Antibody design against a Peptoniphilus IMPACT family protein

This site mixes acidic and basic side chains with nonpolar ones across a helix, neighbouring strands and loops. A binder has to cover the nonpolar surface while accommodating opposite charges that lie close together. The target is an IMPACT family protein from Peptoniphilus, possibly a single domain of it, and the binder is an antibody Fv.

Target sequence: MYNSILKNGKAEIEIKKSIFIGRAFFVKSEDEALEILKNIKELERSATHNCHAYIIGEDGLTQRYSDDGEPSGTAGIPMLEVLKKEEMKNVLVIVTRYF

Starting heavy and light chains: VH: EVQLVESGGGLVQPGGSLRLSCAASGFDDDFILSNWVRQAPGKGLEWVANIFRSGSLTYYVDSVRGRFTISRDNAKNSLYLQMNSLRAEDTAVYYCARLGPGKGGPPSAYFDYWGQGTLVTVSS VL: DIQMTQSPSTLSASVGDRVTITCRASQSLFMDLAWYQQKPRKAPKLLIYKASNLQSGVPSRFSGSGSGTEFTLTISSLQPDDFATYYCQQHVSFQYTFGGGTKVEIK

Here is the predicted structure of the unmutated complex.
Amino acid sequence: MYNSILKNGKAEIEIKKSIFIGRAFFVKSEDEALEILKNIKELERSATHNCHAYIIGEDGLTQRYSDDGEPSGTAGIPMLEVLKKEEMKNVLVIVTRYF
Amino acid sequence: EVQLVESGGGLVQPGGSLRLSCAASGFDDDFILSNWVRQAPGKGLEWVANIFRSGSLTYYVDSVRGRFTISRDNAKNSLYLQMNSLRAEDTAVYYCARLGPGKGGPPSAYFDYWGQGTLVTVSS
Amino acid sequence: DIQMTQSPSTLSASVGDRVTITCRASQSLFMDLAWYQQKPRKAPKLLIYKASNLQSGVPSRFSGSGSGTEFTLTISSLQPDDFATYYCQQHVSFQYTFGGGTKVEIK
């Protein structure tokens, strides 16, 4: 058994004049996740960072993250840890930051 | 000046097929997300489909999924909608609508460029 | 699946009137709502994006407000050119939805 999302989601928050946009996508494969990531990075290419994490497969063995230029371990790892803690599978999360 | 021009509309019988085209001119190559939006006679606006610049990420409204295919040719700055298994409820004016680049801050997916529309009539 | 409910569906007003149109969403849009104007047999024209930002070339009598699930479009002093149908549209999801429209008619 695993958790996943029924619909893609988006949230936006401002912290100390930085704008953060979080997006979540249901993904069936790593190829699908990478395709979505490519398109979102192009859409948000003016952003300072587009960080991501995903977990794919019922066993959760395919896990990836990226800080996308944030200091190492400060963005992608926390995002991946949230997915693990919530037992989420087949989910890609992207957090876009504008200074 | 940006111009979007739709073509390919016409009269077609139920079960038939039609291919719509949208050509863009007078614009730089920054259309990241392109859409088809339709309006049935006397009705409101309904979004139909979109495609990202890569050509590989697409979304469809449920009523057309499996029957319509959106595509683009970036070299020709053109957007297409292949419509198969047409039904009477597909009768509408079809607009192409494209996301242009945002100014300052994060871009938003709003339609700041619209064509004038092409009429599709599905009738026996 | 974001449902957009627009009210009223029709509004009669006179030149000079202040007009307010409401759009409600089935879930939070944050600020991701746009307003369009459409005249008969013409393509829609963008008026407002991100709930309150006026598009270039749009008269300042138009304004937008709201966030979350409830948004308004206001025309501070209605002009003859403003008799048209107005649509809201969520741009939170890439599967976009429009409100049902509000037709503004001359009284």
């Amino acid at each position: 058994m695993y958790n996943s999302i029924l619909k893609n989601g988006k949230a936006e928050i401002e912290i100390k004049k930085s704008i953060f946009i979080g997006r979540a996508f249901f993904v069936k494969s790593e190829d699908e996740a990478l395709e979505i990531l490519k398109n979102i990075k192009e859409l948000e290419r003016s952003a300072t960072h587009n960080c991501h994490a995903y977990i794919i497969g019922e066993d959760g063995l395919t896990q990836r993250y990226s800080d996308d230029g944030e200091p190492s371990g400060t963005a992608g790892i926390p995002m991946l840890e949230v997915l693990k803690k919530e037992e989420m599978k087949n989910v890609l999360v992207i957090v876009t930051r504008y200074f | 000046e940006v111009q979007l021009v739709e073509s390919g509309g016409g009269l077609v019988q139920p079960g038939g097929s039609l291919r719509l085209s949208c050509a863009a001119s007078g614009f730089d190559d920054d259309f990241i997300l392109s859409n088809w939006v339709r309006q049935a006679p006397g009705k409101g606006l309904e979004w139909v489909a979109n495609i990202f610049r890569s050509g590989s990420l697409t979304y469809y409204v449920d009523s057309v999924r499996g029957r319509f295919t959106i595509s683009r040719d970036n070299a020709k700055n053109s957007l297409y909608l292949q419509m198969n298994s047409l039904r009477a409820e597909d009768t509408a004016v079809y607009y192409c609508a494209r996301l242009g680049p945002g100014k300052g801050g994060p871009p938003s997916a709003y339609f700041d460029y619209w064509g004038q529309g092409t009429l599709v009539t599905v009738s026996s | 699946d974001i449902q957009m409910t627009q009210s009223p569906s029709t509004l009669s007003a006179s030149v000079g009137d202040r007009v307010t149109i409401t759009c409600r969403a089935s879930q939070s849009l944050f600020m991701d709502l746009a307003w369009y104007q459409q005249k008969p047999r013409k393509a829609p024209k963008l008026l407002i994006y991100k709930a309150s930002n006026l598009q270039s070339g749009v008269p300042s009598r138009f304004s937008g407000s709201g966030s979350g699930t409830e948004f308004t479009l206001t025309i501070s002093s209605l002009q003859p050119d403003d008799f048209a149908t107005y649509y809201c549209q969520q741009h939170v999801s890439f599967q976009y939805t429009f409100g049902g429209g509000t037709k503004v008619e001359i009284k």

All structures and binding outcomes here come from computational prediction, not from measurement. Residues are numbered sequentially along each chain, not by an antibody numbering scheme, and binder residues are marked heavy or light. Each candidate is built on the best design so far and compared with it.

1. Heavy P101R replaces a CDR-H3 proline that has no steady contact with the target. The candidate ranks about level with the starting design, which is retained. The arginine lies against target R45, bringing positive charges together, while heavy P106 loses target I19 and I21 and heavy P107 loses target E44. The added packing may be offset by these costs.

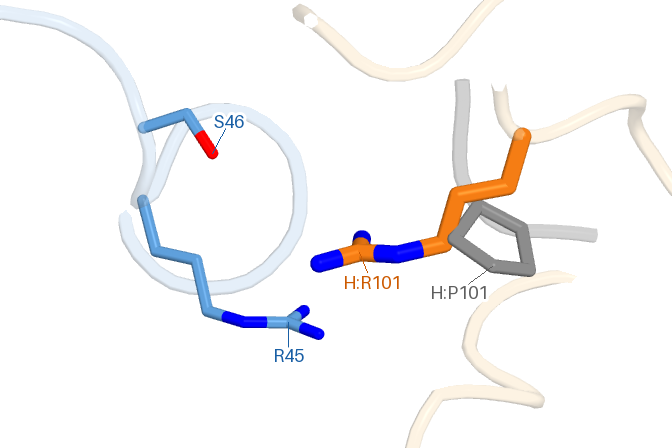
Heavy P101R beside target R45 and S46, with the old side chain gray, the new one orange and target residues blue. Only one of the repeated predictions is pictured each time, with dashes for its possible hydrogen bonds; the text counts only contacts that most of the models share.

2. Light D32E lengthens a CDR-L1 acid that forms a salt bridge with target K10 and sits near the like charge of target E12. The replacement is expected to enhance affinity and is carried forward. Glutamate keeps both relationships and also packs against target K10, while light V92 gains contact with target G9. The extra methylene probably improves the fit without sacrificing the charge pair.

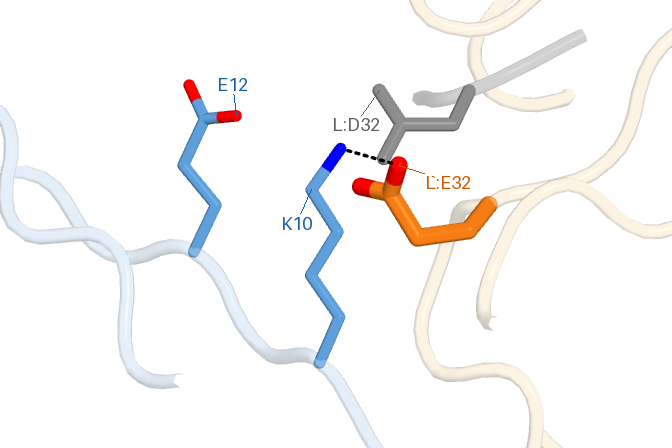
Light D32E with target K10 and E12.

3. Heavy R53K changes a CDR-H2 arginine that rests on target E42 and forms a salt bridge with it. This candidate ranks lower, so arginine stays. Lysine still touches the glutamate, but the salt bridge is gone. Arginine's longer reach and broad guanidinium group may make the pairing easier to hold.

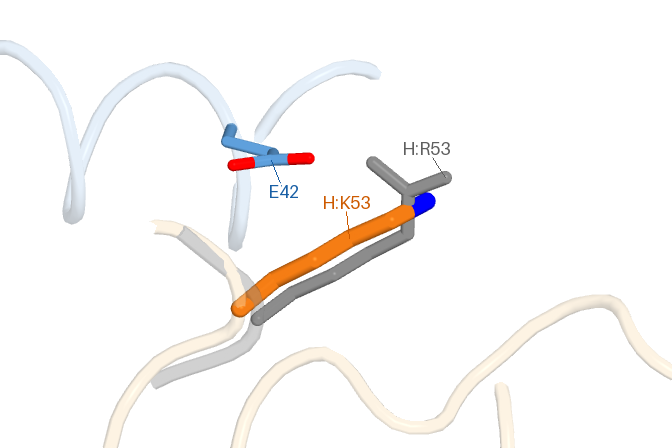
Heavy R53K with target E42.

4. Heavy R53K + light E32Y alters the salt-bridge partners of target E42 and K10, respectively. The pair is expected to reduce affinity and is set aside. Tyrosine packs against target K10 and E12 and hydrogen-bonds to E12, but cannot supply a negative charge. Heavy S54 gains a hydrogen bond to target E35, and light V92 leaves target G9. Lysine does bridge to target E42 this time, so a missing bridge may not be its whole drawback.

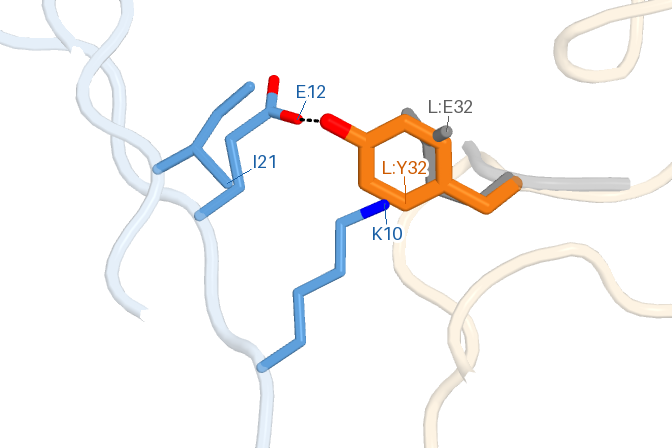
Light E32Y with target K10, E12 and I21, with the old binder laid onto the new pose.

5. Heavy S54R + S56T + A109L comes with light V92W. The CDR-H2 serines hydrogen-bond to target N39 and E35, respectively, the alanine grazes target K10, and the CDR-L3 valine lies on target G9 and K10. The combination ranks higher and becomes the best design so far. Heavy R54 forms a salt bridge with target E35 and packs on K38 and N39, despite sharing K38's charge. Heavy T56 hydrogen-bonds to target E35 and N39, while heavy L109 remains peripheral. Light W92 spreads across target K10, A11 and E12, with a backbone hydrogen bond to K10. These additions plausibly outweigh lost packing elsewhere, including on target I21 and I36, but the credit cannot be divided here.

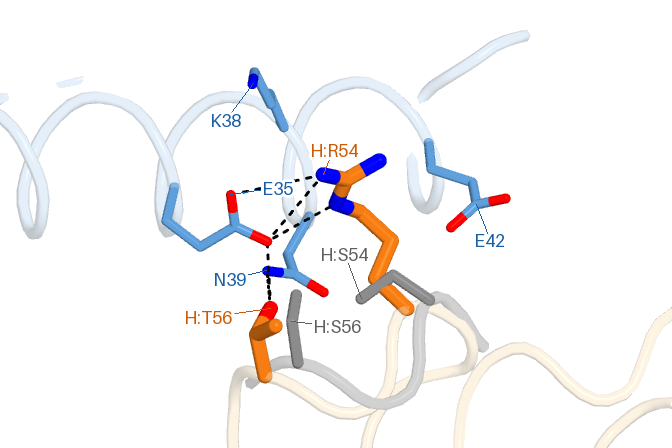
Heavy S54R + S56T with target E35, K38, N39 and E42.

6. Heavy G105E adds an acidic side chain where CDR-H3 only brushes target S46 and Y98. Predicted affinity is essentially unchanged, and glycine is kept. The glutamate packs against both residues and heavy P106 regains target I21, but heavy P107 comes away from target L43 and E44. The loop appears to trade one set of contacts for another.

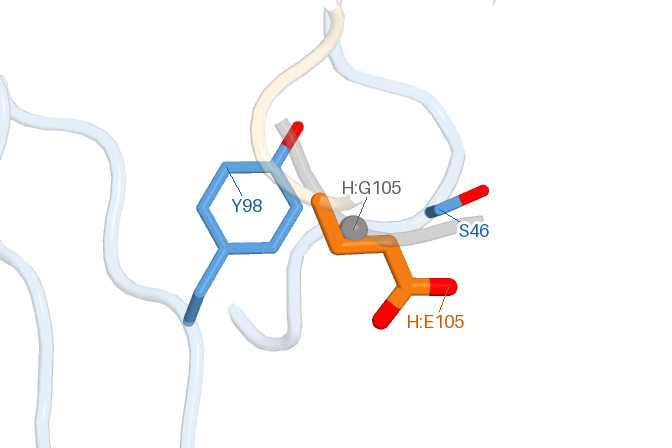
Heavy G105E with target S46 and Y98.

7. Heavy R53V + G104N + G105N + L109Y replaces the partner of target E42, the glycines near target S46, and a leucine that skims target K10 and L43. The candidate ranks far lower and is dropped. Its position on the target is too uncertain for contacts to be read. Valine cannot form a salt bridge, and the bulkier CDR-H3 may fit poorly, but neither cause is isolated.

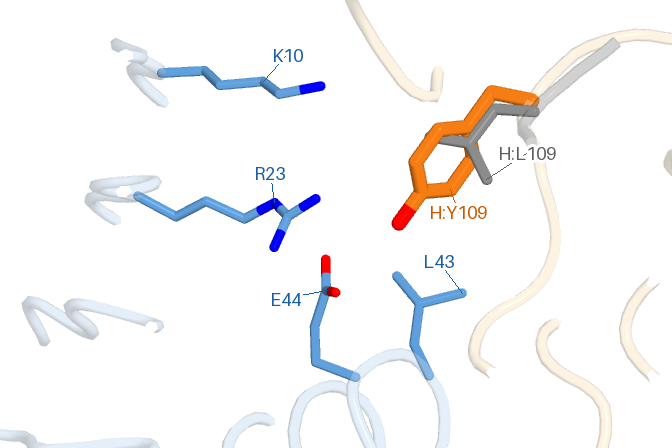
Heavy L109Y, laid onto the earlier design's pose, with target K10, R23, L43 and E44.

8. Heavy R54S restores serine in place of the arginine that pairs with target E35 and lies along K38 and N39. The reversal is expected to reduce affinity, so arginine remains. Serine recovers its hydrogen bond to target N39 but offers neither the salt bridge nor the packing. This single replacement supports a contribution from heavy R54 to the gain in candidate 5.

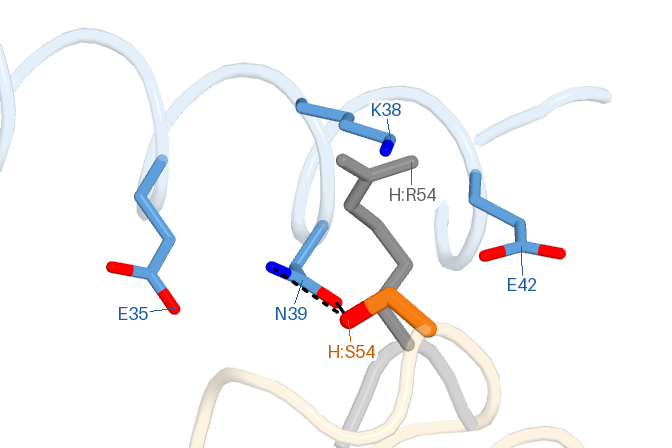
Heavy R54S with target E35, K38, N39 and E42.

9. Heavy D30Y + F52Y changes a CDR-H1 aspartate paired with target R45 and a CDR-H2 phenylalanine seated on target N39 and L43. A large drop in affinity is predicted, and neither is kept. Both tyrosines make only glancing contact, and light F94 shifts from target I40 and L43 to F25. Losing a charge pair and loosening the nonpolar packing could each contribute.

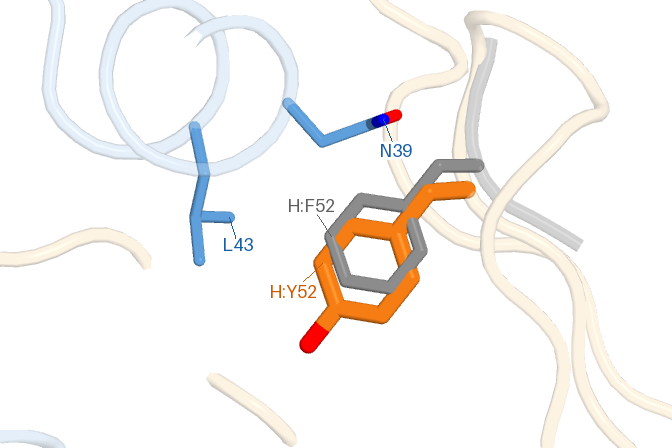
Heavy F52Y with target N39 and L43.

10. Heavy L57Y + P107F puts aromatic rings in place of a leucine against target N39 and a proline against target L43 and E44. The result ranks much lower and is discarded. No reliable binding arrangement emerges. The rings may be too large for these spaces, and removing proline may also reshape CDR-H3.

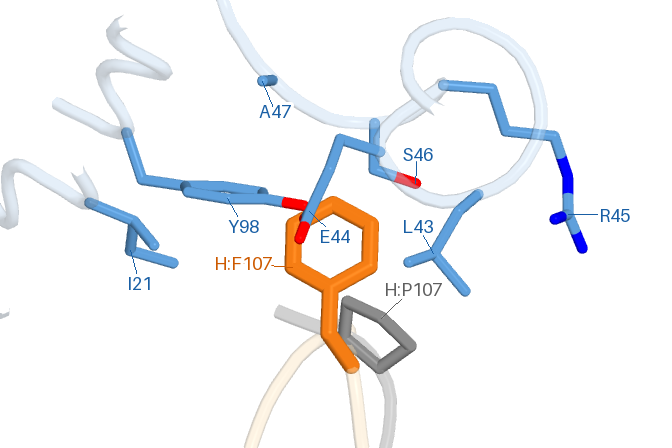
Heavy P107F, laid onto the earlier design's pose, with target I21, L43, E44, R45, S46, A47 and Y98.

11. Heavy I32H swaps a CDR-H1 isoleucine touching target L43 for a more polar ring. The ranking hardly moves, and isoleucine stays. Histidine makes no lasting contact, which suggests that this bit of packing is dispensable.

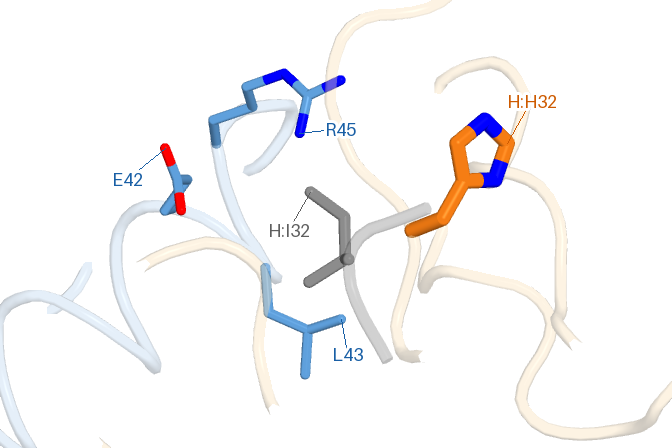
Heavy I32H with target E42, L43 and R45.

12. Heavy R53F + G104H replaces the arginine paired with target E42 and a glycine just within reach of target S46. Together they are expected to reduce affinity sharply and are not adopted. Phenylalanine only grazes target E42, and histidine finds no steady partner. The lost salt bridge is a likely cause, though the glycine replacement may share responsibility.

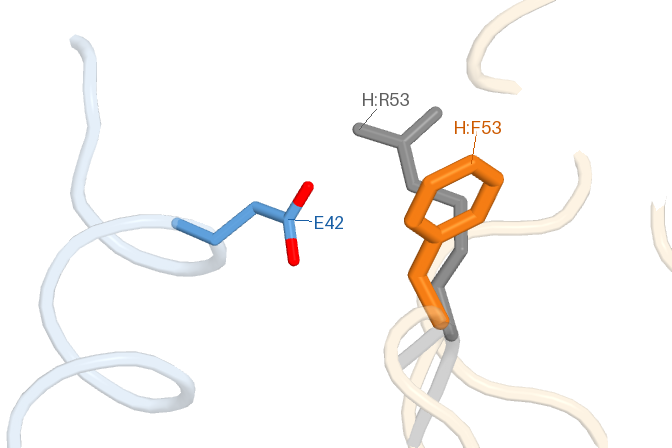
Heavy R53F with target E42.

13. Heavy R54S + L57I changes the partner of target E35 and the leucine on target N39. This pair ranks far lower, leaving the best design so far in place. The complex is not modelled with confidence. The fall exceeds that for heavy R54S alone, suggesting that isoleucine adds a cost of its own.

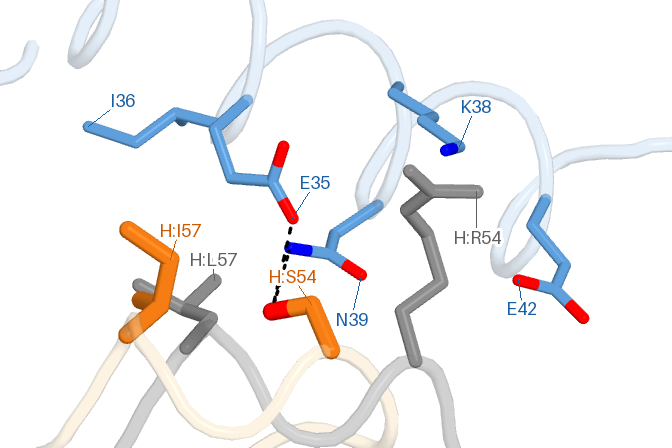
Heavy R54S + L57I with target E35, I36, K38, N39 and E42.

14. Heavy R53K + R54S + L57I is combined with light W92D, altering CDR-H2 contacts with target E35, K38, N39 and E42 and the tryptophan over target K10 to E12. Affinity is expected to fall steeply, and the set is rejected. The binder has no dependable placement. Aspartate would give up the ring's broad surface, but the heavy replacements already fare poorly without it, so its effect is unknown.

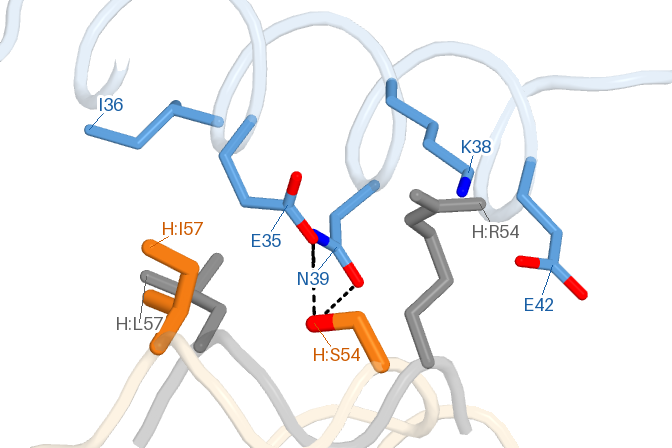
Heavy R54S + L57I with target E35, I36, K38, N39 and E42.

15. Heavy R53K + R54N + Y59T + P106M replaces the arginines facing target E42 and E35, a tyrosine hydrogen-bonded to target N8, and a proline on target Y98. The candidate ranks much lower and goes no further. Its docking is too uncertain to interpret. Changing both arginines plausibly weakens the hold on the helix, although the other replacements may also matter.

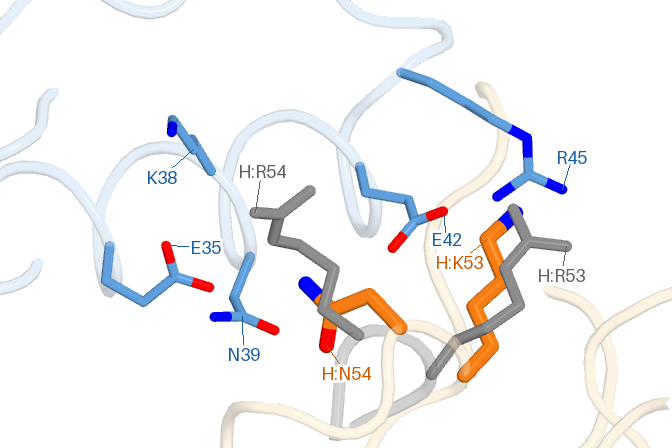
Heavy R53K + R54N, laid onto the earlier design's pose, with target E35, K38, N39, E42 and R45.

16. Heavy G102P + light F30K changes a CDR-H3 glycine with no regular target contact and a CDR-L1 phenylalanine resting on target E12. The pair is expected to enhance affinity and becomes the best design so far. Proline packs against target R45 and may stiffen the loop. Lysine keeps contact with target E12 and hydrogen-bonds to its backbone, placing a positive charge near an acidic residue. Either or both could account for the gain.

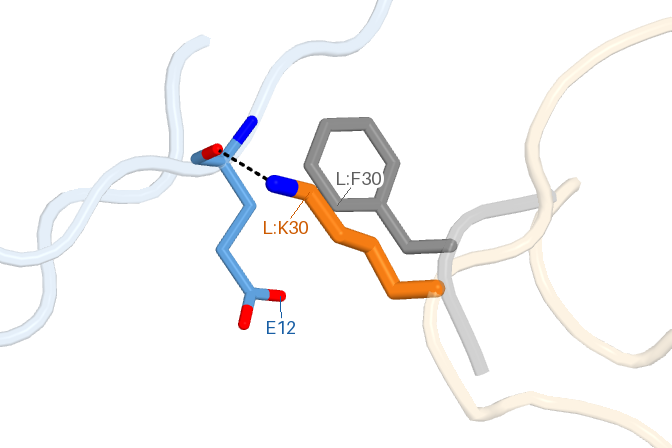
Light F30K with target E12.

17. Heavy L57I moves the side-chain branch of the leucine that packs on target N39. It ranks lower, and leucine is retained. Isoleucine touches target E35 and I36 as well as N39, but heavy T56 loses its hydrogen bond to N39. Branching nearer the backbone may disturb the loop's fit more than the wider contact helps.

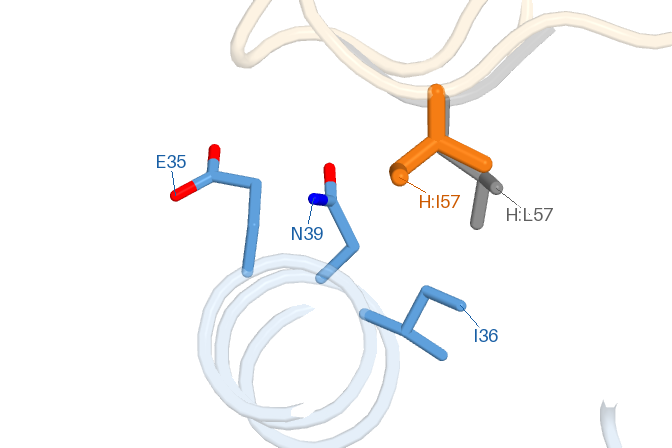
Heavy L57I with target E35, I36 and N39.

18. Heavy L57I + G104S + P106Y comes with light K30A. The old residues touch target N39, S46 (only lightly), Y98 and E12, respectively. The combination is expected to reduce affinity greatly and is not kept. Isoleucine shifts to target E35 and I36, serine and alanine make no steady contact, and heavy F52 loses target L43. Tyrosine reaches target I19 as well as Y98, apparently too little to compensate.

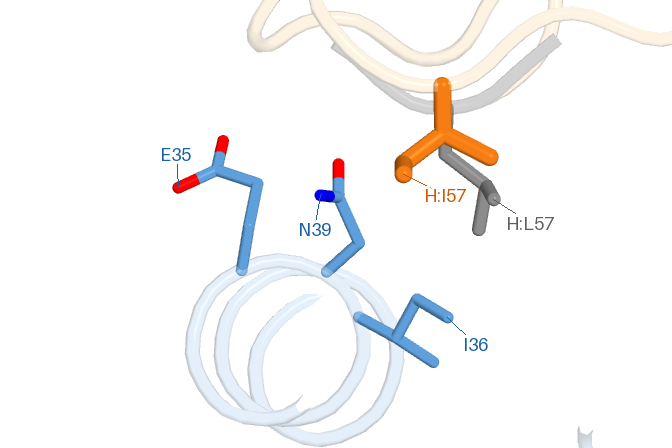
Heavy L57I with target E35, I36 and N39.

The best design overall is candidate 16, which carries heavy S54R + S56T + G102P + A109L and light F30K + D32E + V92W. It ranks far higher than the starting design, and its interface is predicted with moderate confidence.

Final heavy and light chains: VH: EVQLVESGGGLVQPGGSLRLSCAASGFDDDFILSNWVRQAPGKGLEWVANIFRRGTLTYYVDSVRGRFTISRDNAKNSLYLQMNSLRAEDTAVYYCARLGPPKGGPPSLYFDYWGQGTLVTVSS VL: DIQMTQSPSTLSASVGDRVTITCRASQSLKMELAWYQQKPRKAPKLLIYKASNLQSGVPSRFSGSGSGTEFTLTISSLQPDDFATYYCQQHWSFQYTFGGGTKVEIK

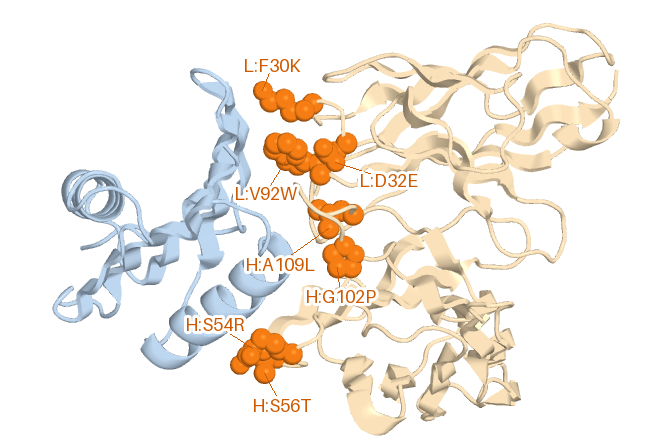
The final complex, with the target pale blue, the binder pale orange and side chains that differ from the start shown as orange spheres.

Against this target, the predictions favor arginines at heavy 53 and 54, paired with target E42 and E35. Beside them, heavy T56 supplies hydrogen bonds and heavy 57 does better with leucine than isoleucine. Heavy F52, heavy P107 and light F94 provide nonpolar cover around target L43, with heavy P102 and P106 against target R45 and Y98. On the target strand, the favored combination is a broad aromatic at light 92 and lysine at light 30. Glutamate is preferred to aspartate at light 32, although its salt bridge to target K10 is absent from the final model.

The predictions argue against replacing either CDR-H2 arginine, even with lysine at heavy 53. Added bulk at heavy 52, 57, 104, 106 or 107 also warrants caution, though it appears only in combinations. Heavy 32, 101 and 105 tolerate the single replacements tried without benefit, and extra contacts tend not to help when they displace existing ones.